Designing a minibinder against a Sulfuricurvum DUF4468 protein

The target is a DUF4468 domain-containing protein from an unclassified Sulfuricurvum, possibly a single domain of it: MKIIFLLAAFWVNVLMADTPSTAVNEGNEGYKQREIMYSVDELFEGLKKTLMQSKMNIVTVTKENGVITARGDQYNKDTITEITVSISFKPVTPTTSSVGMIASYNVMEKKANTGQVGFAGISLPIPVPLTGRYAMIGSGHINDSAWYQGFYNSLDKILFEEKMKSL

The starting design was an 82-residue minibinder: MLKLEKIETEDDDTVAYRTYDKDKNTDYYLIYGPSRFNGKDDGKKKFTLIVVKYKDDNATVKIYEFKSPDDLVAKFKELVAQ

The two are predicted to dock like this:
């Protein structure tokens, strides 16, 4: 499991790079879409394998409408980062397809059961009951082109491997 | 029926398979990855077939690049059937 933890560190770096700006780049997102030189059936099977290899749980599949949603959780010492992906795909020709994806994140911080009250920079050790186990401390879309390129690179490798196995 | 076996690559961006046809003394390499064999590098990954025919102490190398995996497979099957 330590190898999986190292991959999660890569994802955290991506999320920090996307922190300050809101909605600025939504109109220029061609890197979220790809032409795939495989049939839609091949693409669908490849997408499922790629998501599972990325430790994502597939939440919904509507093959006839060309939609897959998936979710993955990354656990750090005091936070949980939830990644949700929405994938749309369609045939273009009998042997080619198109795919697009949008990934979102929520960063949740684990809260302590007791709080402290302070005035003028002095903390008083008074237990204060807190509600809720987690507080969202960050959210947004993943707009790092390298993140999507990494997913599509994995997909392309899986598609080719499956084609070679079928010979 | 030739059996394709995955071979190791030094590049994480490349996936390669090999088969050897002893009747023709010929290696076939089926590759997906960056185009590095023809001196053109547009940053796009291609489907490449490399054919190495051995004769005497020499080898003849032919390289084919394709935009689709079906074209790669079709060329491979064509050459194997000759």
């Amino acid at each position: 499991m330590k190898i999986i933890f190292l991959l999660a560190a890569f994802w955290v770096n991506v999320l920090m790079a996307d922190t300050p700006s809101t909605a600025v780049n939504e109109g220029n997102e061609g890197y979220k879409q790809r032409e795939i030189m495989y049939s839609v059936d091949e693409l669908f099977e490849g997408l499922k394998k790629t998501l599972m290899q990325s430790k994502m749980n597939i939440v919904t599949v509507t093959k006839e409408n060309g939609v897959i949603t998936a979710r993955g959780d990354q656990y750090n010492k005091d936070t949980i980062t939830e990644i949700t992906v929405s994938i749309s795909f369609k045939p273009v020709t009998p042997t080619t397809s198109s795919v697009g994806m949008i990934a979102s994140y929520n960063v949740m911080e684990k809260k302590a059961n007791t709080g402290q009250v302070g005035f003028a920079g002095i903390s008083l050790p008074i237990p204060v009951p807190l509600t809720g186990r987690y507080a969202m401390i960050g959210s947004g879309h993943i707009n790092d082109s390298a993140w999507y390129q990494g997913f599509y690179n994995s997909l392309d490798k899986i598609l080719f491997e499956e084609k070679m196995k079928s010979l | 029926m030739l059996k394709l076996e995955k071979i190791e690559t030094e590049d994480d961006d490349t996936v390669a398979y090999r088969t050897y046809d002893k009747d023709k003394n010929t290696d076939y390499y089926l590759i997906y990855g960056p185009s590095r064999f023809n001196g053109k590098d547009d940053g796009k990954k291609k489907f490449t077939l490399i054919v190495v025919k051995y004769k005497d102490d020499n080898a003849t190398v032919k390289i084919y690049e394709f935009k689709s995996p079906d074209d790669l497979v079709a060329k491979f099957k064509e050459l194997v059937a000759q």

All structures and outcomes described here were predicted by computation, and none was measured in an experiment.

1. The first variant combined Y17R, S68V and L72W, and the predicted loss was large. In the parent, here the starting design, Y17 on the first strand lay against the target's F160, E161 and M164. The binder's loop residue S68 met target M37, and its helical L72 met target F160. The variant could not be placed reliably on the target. Trading an aromatic ring for a charge, or crowding F160 with tryptophan, could each have been responsible.

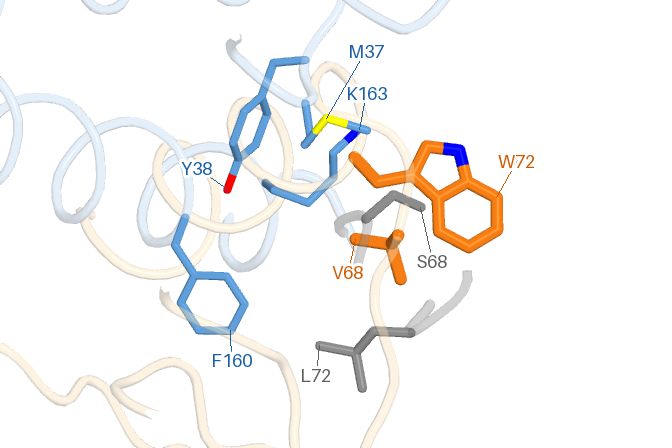
L72W and S68V, with the variant laid onto the parent's pose, near target M37, Y38, F160 and K163, with old side chains gray, new ones orange and target residues blue. These views use one predicted model apiece and draw its polar contacts as dashes; the discussion ignores those that don't recur across predictions.

2. With L4M, Y17R and I31F, the design was much less likely to bind, by the model. The parent's L4 had reached from a loop to target L167, while I31 on the second strand only grazed target F160. Again no dependable binding mode emerged. Suspicion fell on the shared Y17R: arginine might pair with the target's E161, but it is a poor substitute for a ring over the nonpolar F160 and M164.

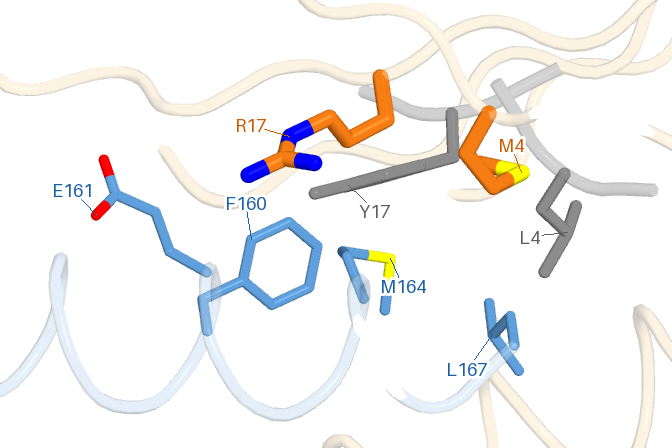
Y17R and L4M beside the target's F160, E161, M164 and L167.

3. A16Q, Y32W and Y54H together gave a large predicted gain, and this variant became the parent. On the second strand, tryptophan gave up the tyrosine's hydrogen bond to target D156, kept contact with D156 and F160, and extended to K157. The binder also shifted on the target. Strand positions 16 and 54 made no lasting target contact before or after. The broader ring was the visible difference, but with simultaneous substitutions and a changed pose it could not be given the credit.

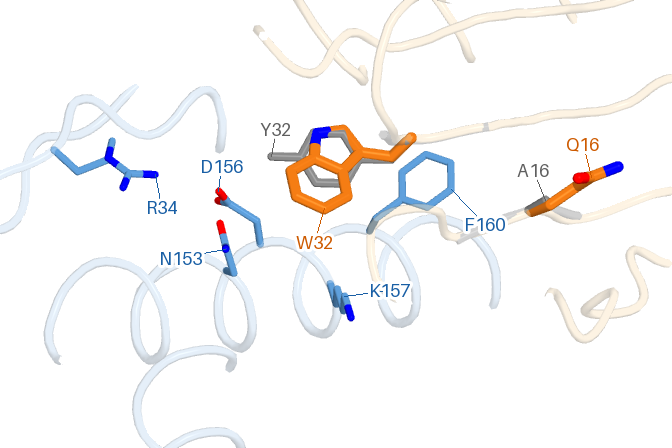
Y32W and A16Q, shown with target R34, N153, D156, K157 and F160.

4. Pairing Y17R with D70Q was expected to make a far weaker binder. The parent's D70, on the helix, formed a salt bridge with target K163 while sitting close to the like-charged E42. Glutamine would remove attraction and repulsion alike, but the model found no convincing complex to inspect. Every variant carrying R17 had now behaved this way, which implicated the arginine, although it was never tested alone.

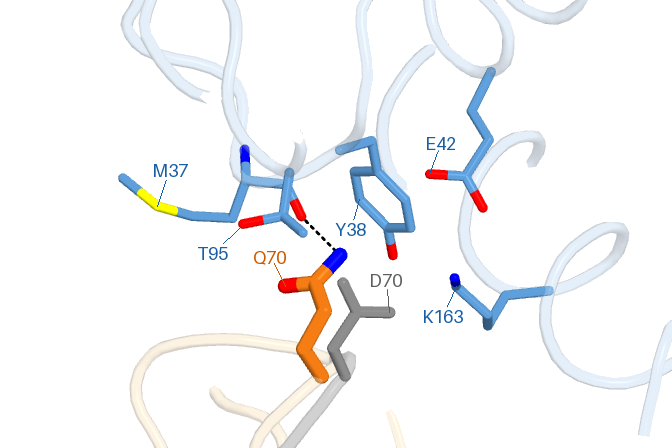
D70Q among the target's M37, Y38, E42, T95 and K163.

5. K67S, P69V and L72F brought a large predicted loss. The parent's P69, at the start of the helix, rested against target M37 and Y38; valine kept Y38 but exchanged M37 for K163. The binder's F72 still met target F160, its position 67 still only brushed M37, and its D70 was no longer near target E42. Proline suits the first turn of a helix, so its removal may have unsettled this corner, though the larger side chain at 72 could also have contributed.

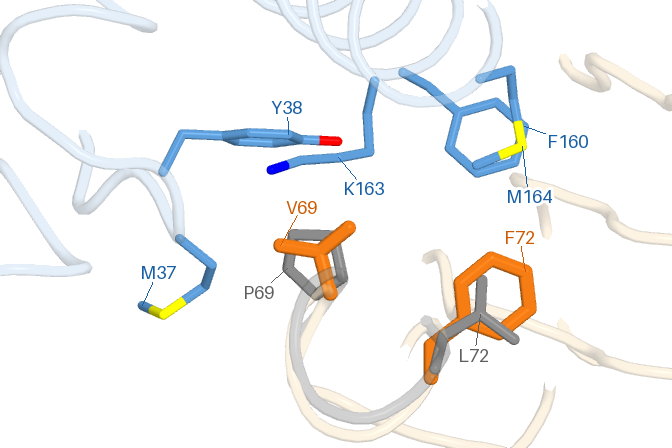
P69V and L72F with target M37, Y38, F160, K163 and M164.

6. The substitutions I7V and L79A left predicted binding essentially unchanged, and the parent was retained. Neither the binder's loop position 7 nor its helix position 79 held a steady contact with the target in either form. Trimming these nonpolar side chains away from the interface appeared to be tolerated.

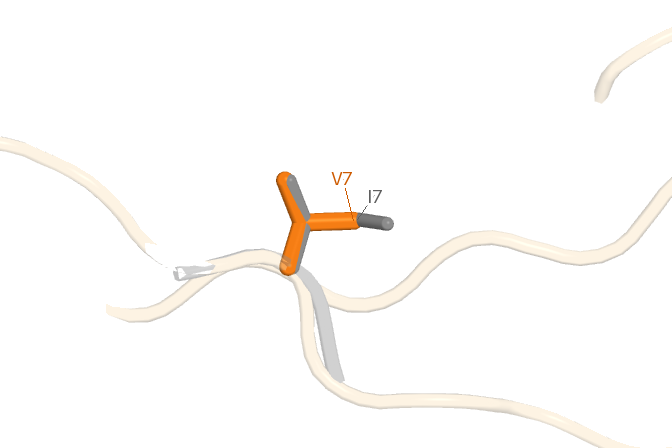
I7V, with no target residue close enough to be drawn.

7. A variant carrying D12E, K45Y and D70K was less likely to bind, by the model. Glutamate at loop position 12 preserved the backbone hydrogen bond to target K157 but lost the parent's contact and salt bridge with target K2. Lysine at 70 touched target T95 and gave up the bridge to K163, as expected when an acid becomes a base. Position 45 remained at the fringe of target N153. The lost charge pairs offered a plausible explanation, with their shares unresolved.

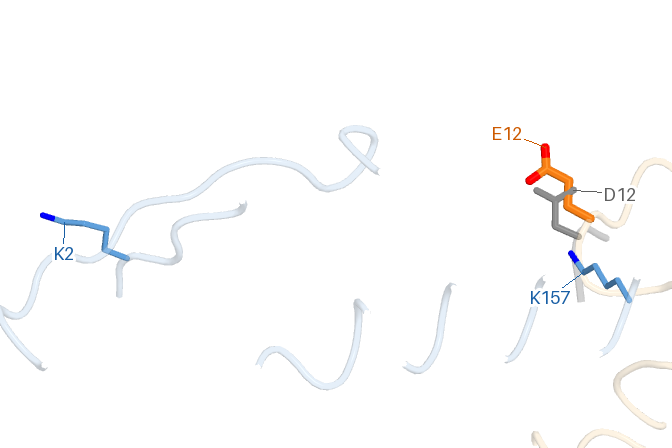
D12E next to the target's K2 and K157.

8. Y17F was next combined with F47N, for a large predicted loss. In the parent, F47 on the third strand lay against target Y38 and F160, and the variant had no trustworthy pose. Y17F removed only a hydroxyl, whereas F47N put a small polar amide where a ring had met aromatic partners. On chemical grounds, F47N was the likelier cause.

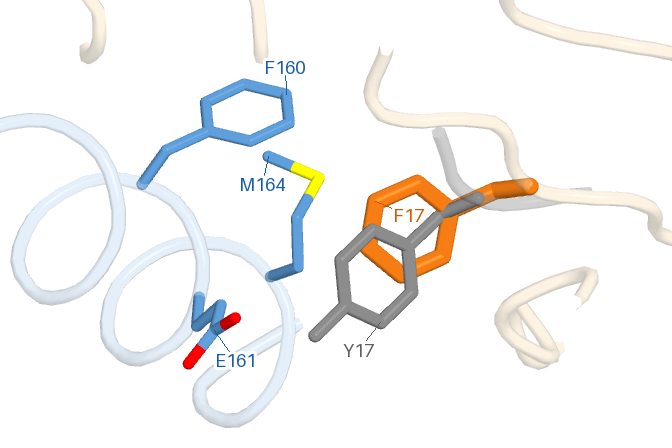
Y17F, with the variant laid onto the parent's pose, beside target F160, E161 and M164.

9. L4N, K6F and K67H were expected to yield a weaker binder. Asparagine at 4 abandoned the leucine's nonpolar contacts with target M164 and L167. Phenylalanine at loop position 6 lay along target E161, M164 and K165, but could not keep the lysine's salt bridge to E161. The binder's Y17 also lost target F160 and E161 and picked up L167, while position 67 stayed marginal. The new aromatic contacts apparently did not repay what was given up.

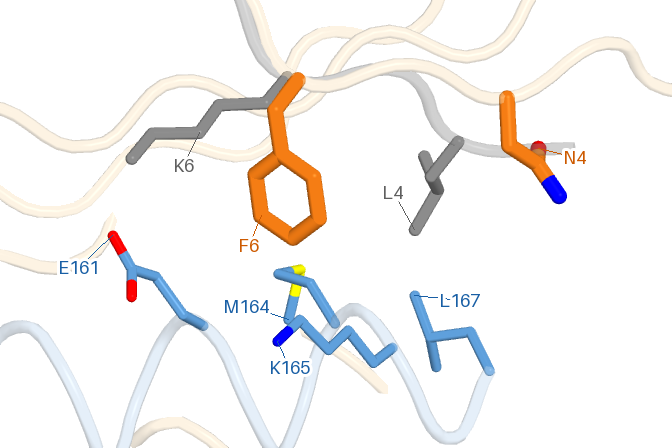
K6F and L4N with the target's E161, M164, K165 and L167.

10. The combination of L4F, L30I and K67R also produced a predicted loss. F4 retained target M164 and L167, I30 on the second strand added target F160 to its M164 contact, and R67 hardly reached target M37. Elsewhere, however, the binder's Y17 lost target E161 and its L72 lost F160. Changing the shape of these nonpolar side chains may have disturbed how their neighbors fitted the target helix.

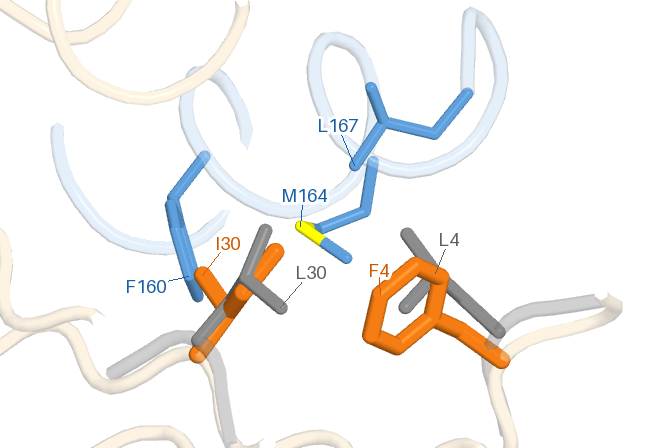
L30I and L4F near target F160, M164 and L167.

11. With L4F, K67A and P69V, the model predicted a much weaker binder. This time F4 held target L167 but not M164, and A67 was as peripheral as the lysine had been. V69 touched target Y38, F160 and K163 and again let go of M37. The large loss echoed variant 5, which shared P69V, strengthening the inference that proline mattered here.

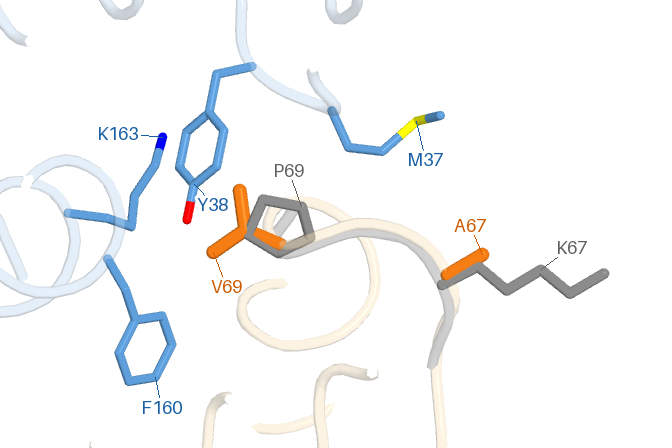
P69V and K67A alongside target M37, Y38, F160 and K163.

12. W32Y with S35N made no appreciable difference to the prediction, so the parent stayed. Tyrosine recovered its hydrogen bond to target D156 and kept contact with D156 and F160, while losing K157. The binder's loop position 35 remained off the interface. Either ring seemed adequate at 32, which cautioned against attributing the gain in variant 3 to tryptophan alone.

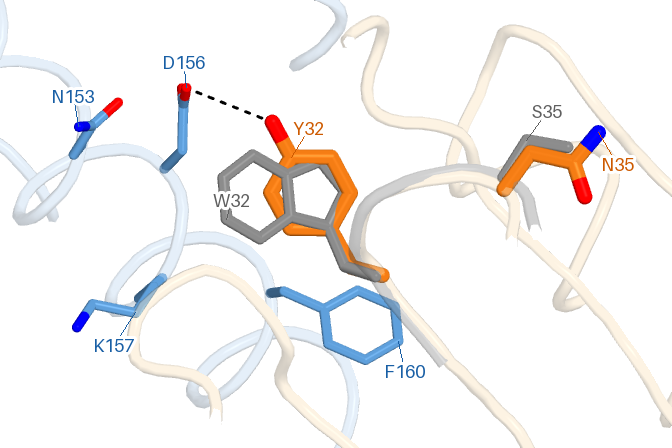
W32Y and S35N, shown with target N153, D156, K157 and F160.

13. Y17F and F37K gave a predicted gain, and both were carried into the new parent. F17 met the same target residues as the tyrosine, F160, E161 and M164, so the hydroxyl was dispensable. The binder's loop position 37 had no lasting target contact as either residue, and its P69 additionally reached target K163. The contacts did not reveal which substitution helped. The result did, however, point to F47N as the main problem in variant 8.

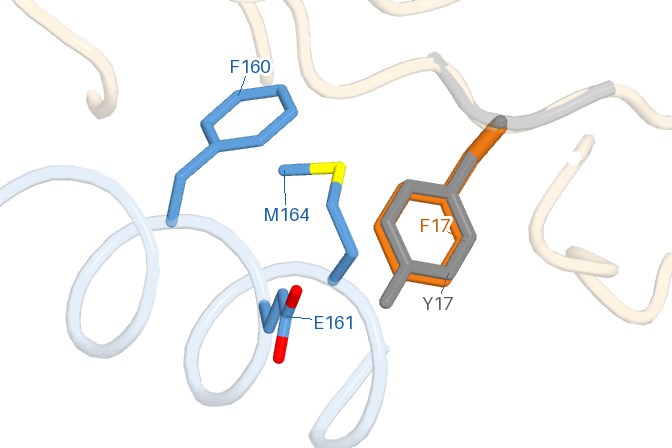
Y17F against the target's F160, E161 and M164.

14. Introducing K45S, F47Q and D70F made binding less likely, by the model. S45 formed a hydrogen bond to target D156, but Q47 kept only F160 and lost Y38. F70 lay against target T95 and K163 without the aspartate's salt bridge. The pose shifted, bringing the binder's V15 to target E161, F17 to K165 and W32 to N153. These additions seemingly failed to make up for the ring at 47 and the charge at 70.

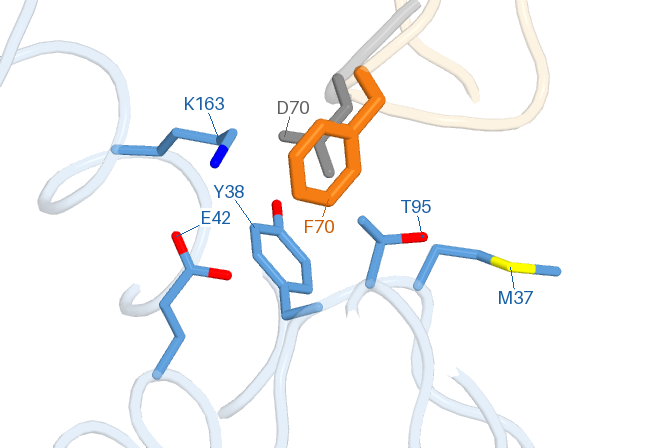
D70F with target M37, Y38, E42, T95 and K163.

15. S68R plus P69Y led to a large predicted loss. R68 merely skimmed target M37, T95 and T96. Y69 kept target Y38 and K163 and hydrogen-bonded to the latter, but lost M37. Although the binder's K6 added a nonpolar contact with target E161, its F47 lost Y38 and its D70 lost the bridge to K163. Extra bulk at the start of the helix may have displaced these neighbors, and once more a variant without P69 had lost the contact from that position to M37.

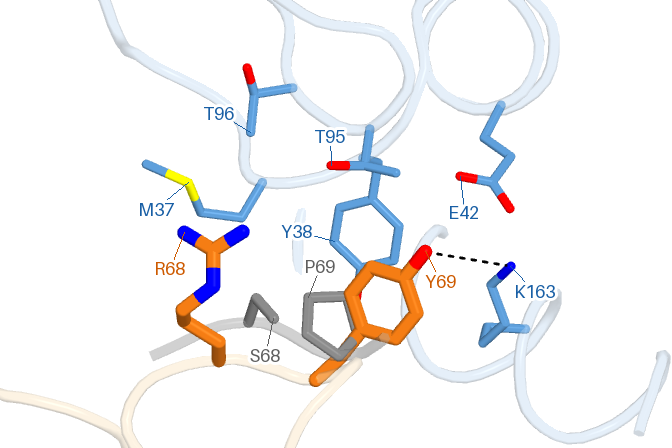
P69Y and S68R near the target's M37, Y38, E42, T95, T96 and K163.

16. For T14I, W32Y and D41N, predicted binding was about level with the parent, which was kept. The binder's loop positions 14 and 41 stayed clear of the target. Y32 again exchanged contact with target K157 for a hydrogen bond to D156, and the binder's V15 picked up target E161. This supported the reading that tyrosine and tryptophan were roughly interchangeable at 32.

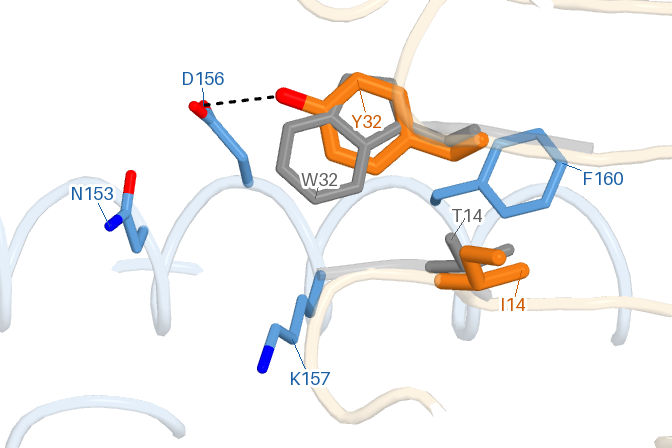
W32Y and T14I, shown with target N153, D156, K157 and F160.

17. F47Y and K67R had little effect on the prediction and were not adopted. Y47 remained against target F160 but no longer met Y38, and R67 only brushed target M37. Losing Y38 was therefore tolerable here. Set beside the variants with asparagine or glutamine at 47, this suggested that an aromatic ring against F160 was the more important feature.

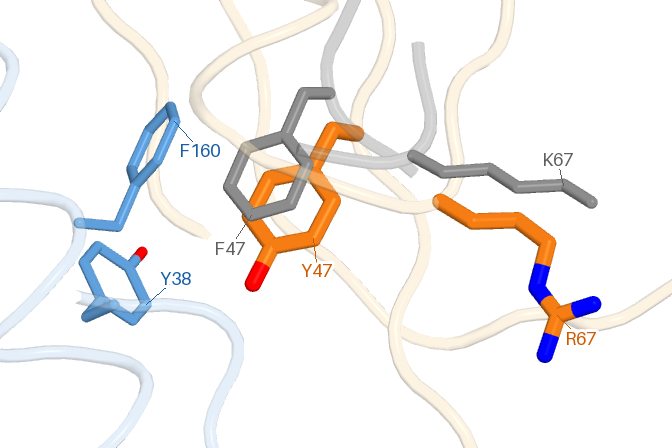
F47Y and K67R with the target's Y38 and F160.

18. A variant with W32V, F47I and S68F was expected to be a weaker binder. V32 reached only target F160, giving up D156 and K157, while I47 lost Y38 and scarcely met F160. F68 settled against target M37, but the binder's P69 lost target K163. The binder's D13 gained contact and a hydrogen bond with target N153, and its K45 bridged to D156. Even so, the smaller branched side chains probably covered too little of the surface that the rings had occupied.

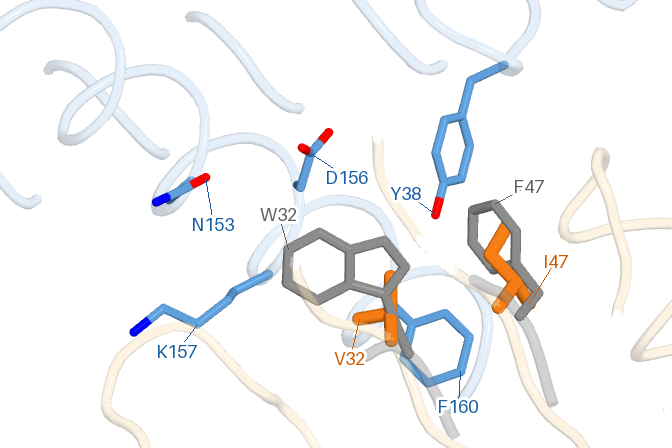
W32V and F47I beside target Y38, N153, D156, K157 and F160.

The best design was variant 13, which carried A16Q, Y17F, Y32W, F37K and Y54H. It had a confidently modelled interface and was expected to be a far stronger binder than the starting design.

Its sequence was: MLKLEKIETEDDDTVQFRTYDKDKNTDYYLIWGPSRKNGKDDGKKKFTLIVVKHKDDNATVKIYEFKSPDDLVAKFKELVAQ

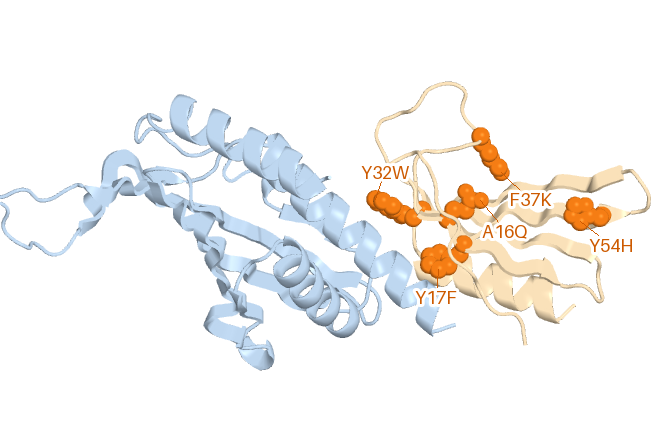
The whole final complex, with the target pale blue, the binder pale orange and the side chains that differ from the start as orange spheres.

The predictions favored a nonpolar, largely aromatic surface around the target's F160, formed by the binder's V15, F17, W32, F47 and L72, with L4, L30 and V73 extending it over target M164 and L167. They favored a ring at binder positions 17, 32 and 47: phenylalanine or tyrosine at 17 and 47, and tryptophan or tyrosine at 32. Proline was preferred at 69, against target M37 and Y38. At the rim, the favored design paired binder K6 with target E161 and binder D70 with target K163, while the backbone of D12 hydrogen-bonded to target K157.

Because substitutions always came in groups, the warnings are inferences. The predictions argued most strongly against arginine at 17 and replacing P69. They also disfavored polar or smaller side chains at 47, valine at 32, bulkier residues at 72, replacing L4, and giving up the salt bridges at the rim. New contacts around the edge did not appear to compensate for thinner coverage of F160.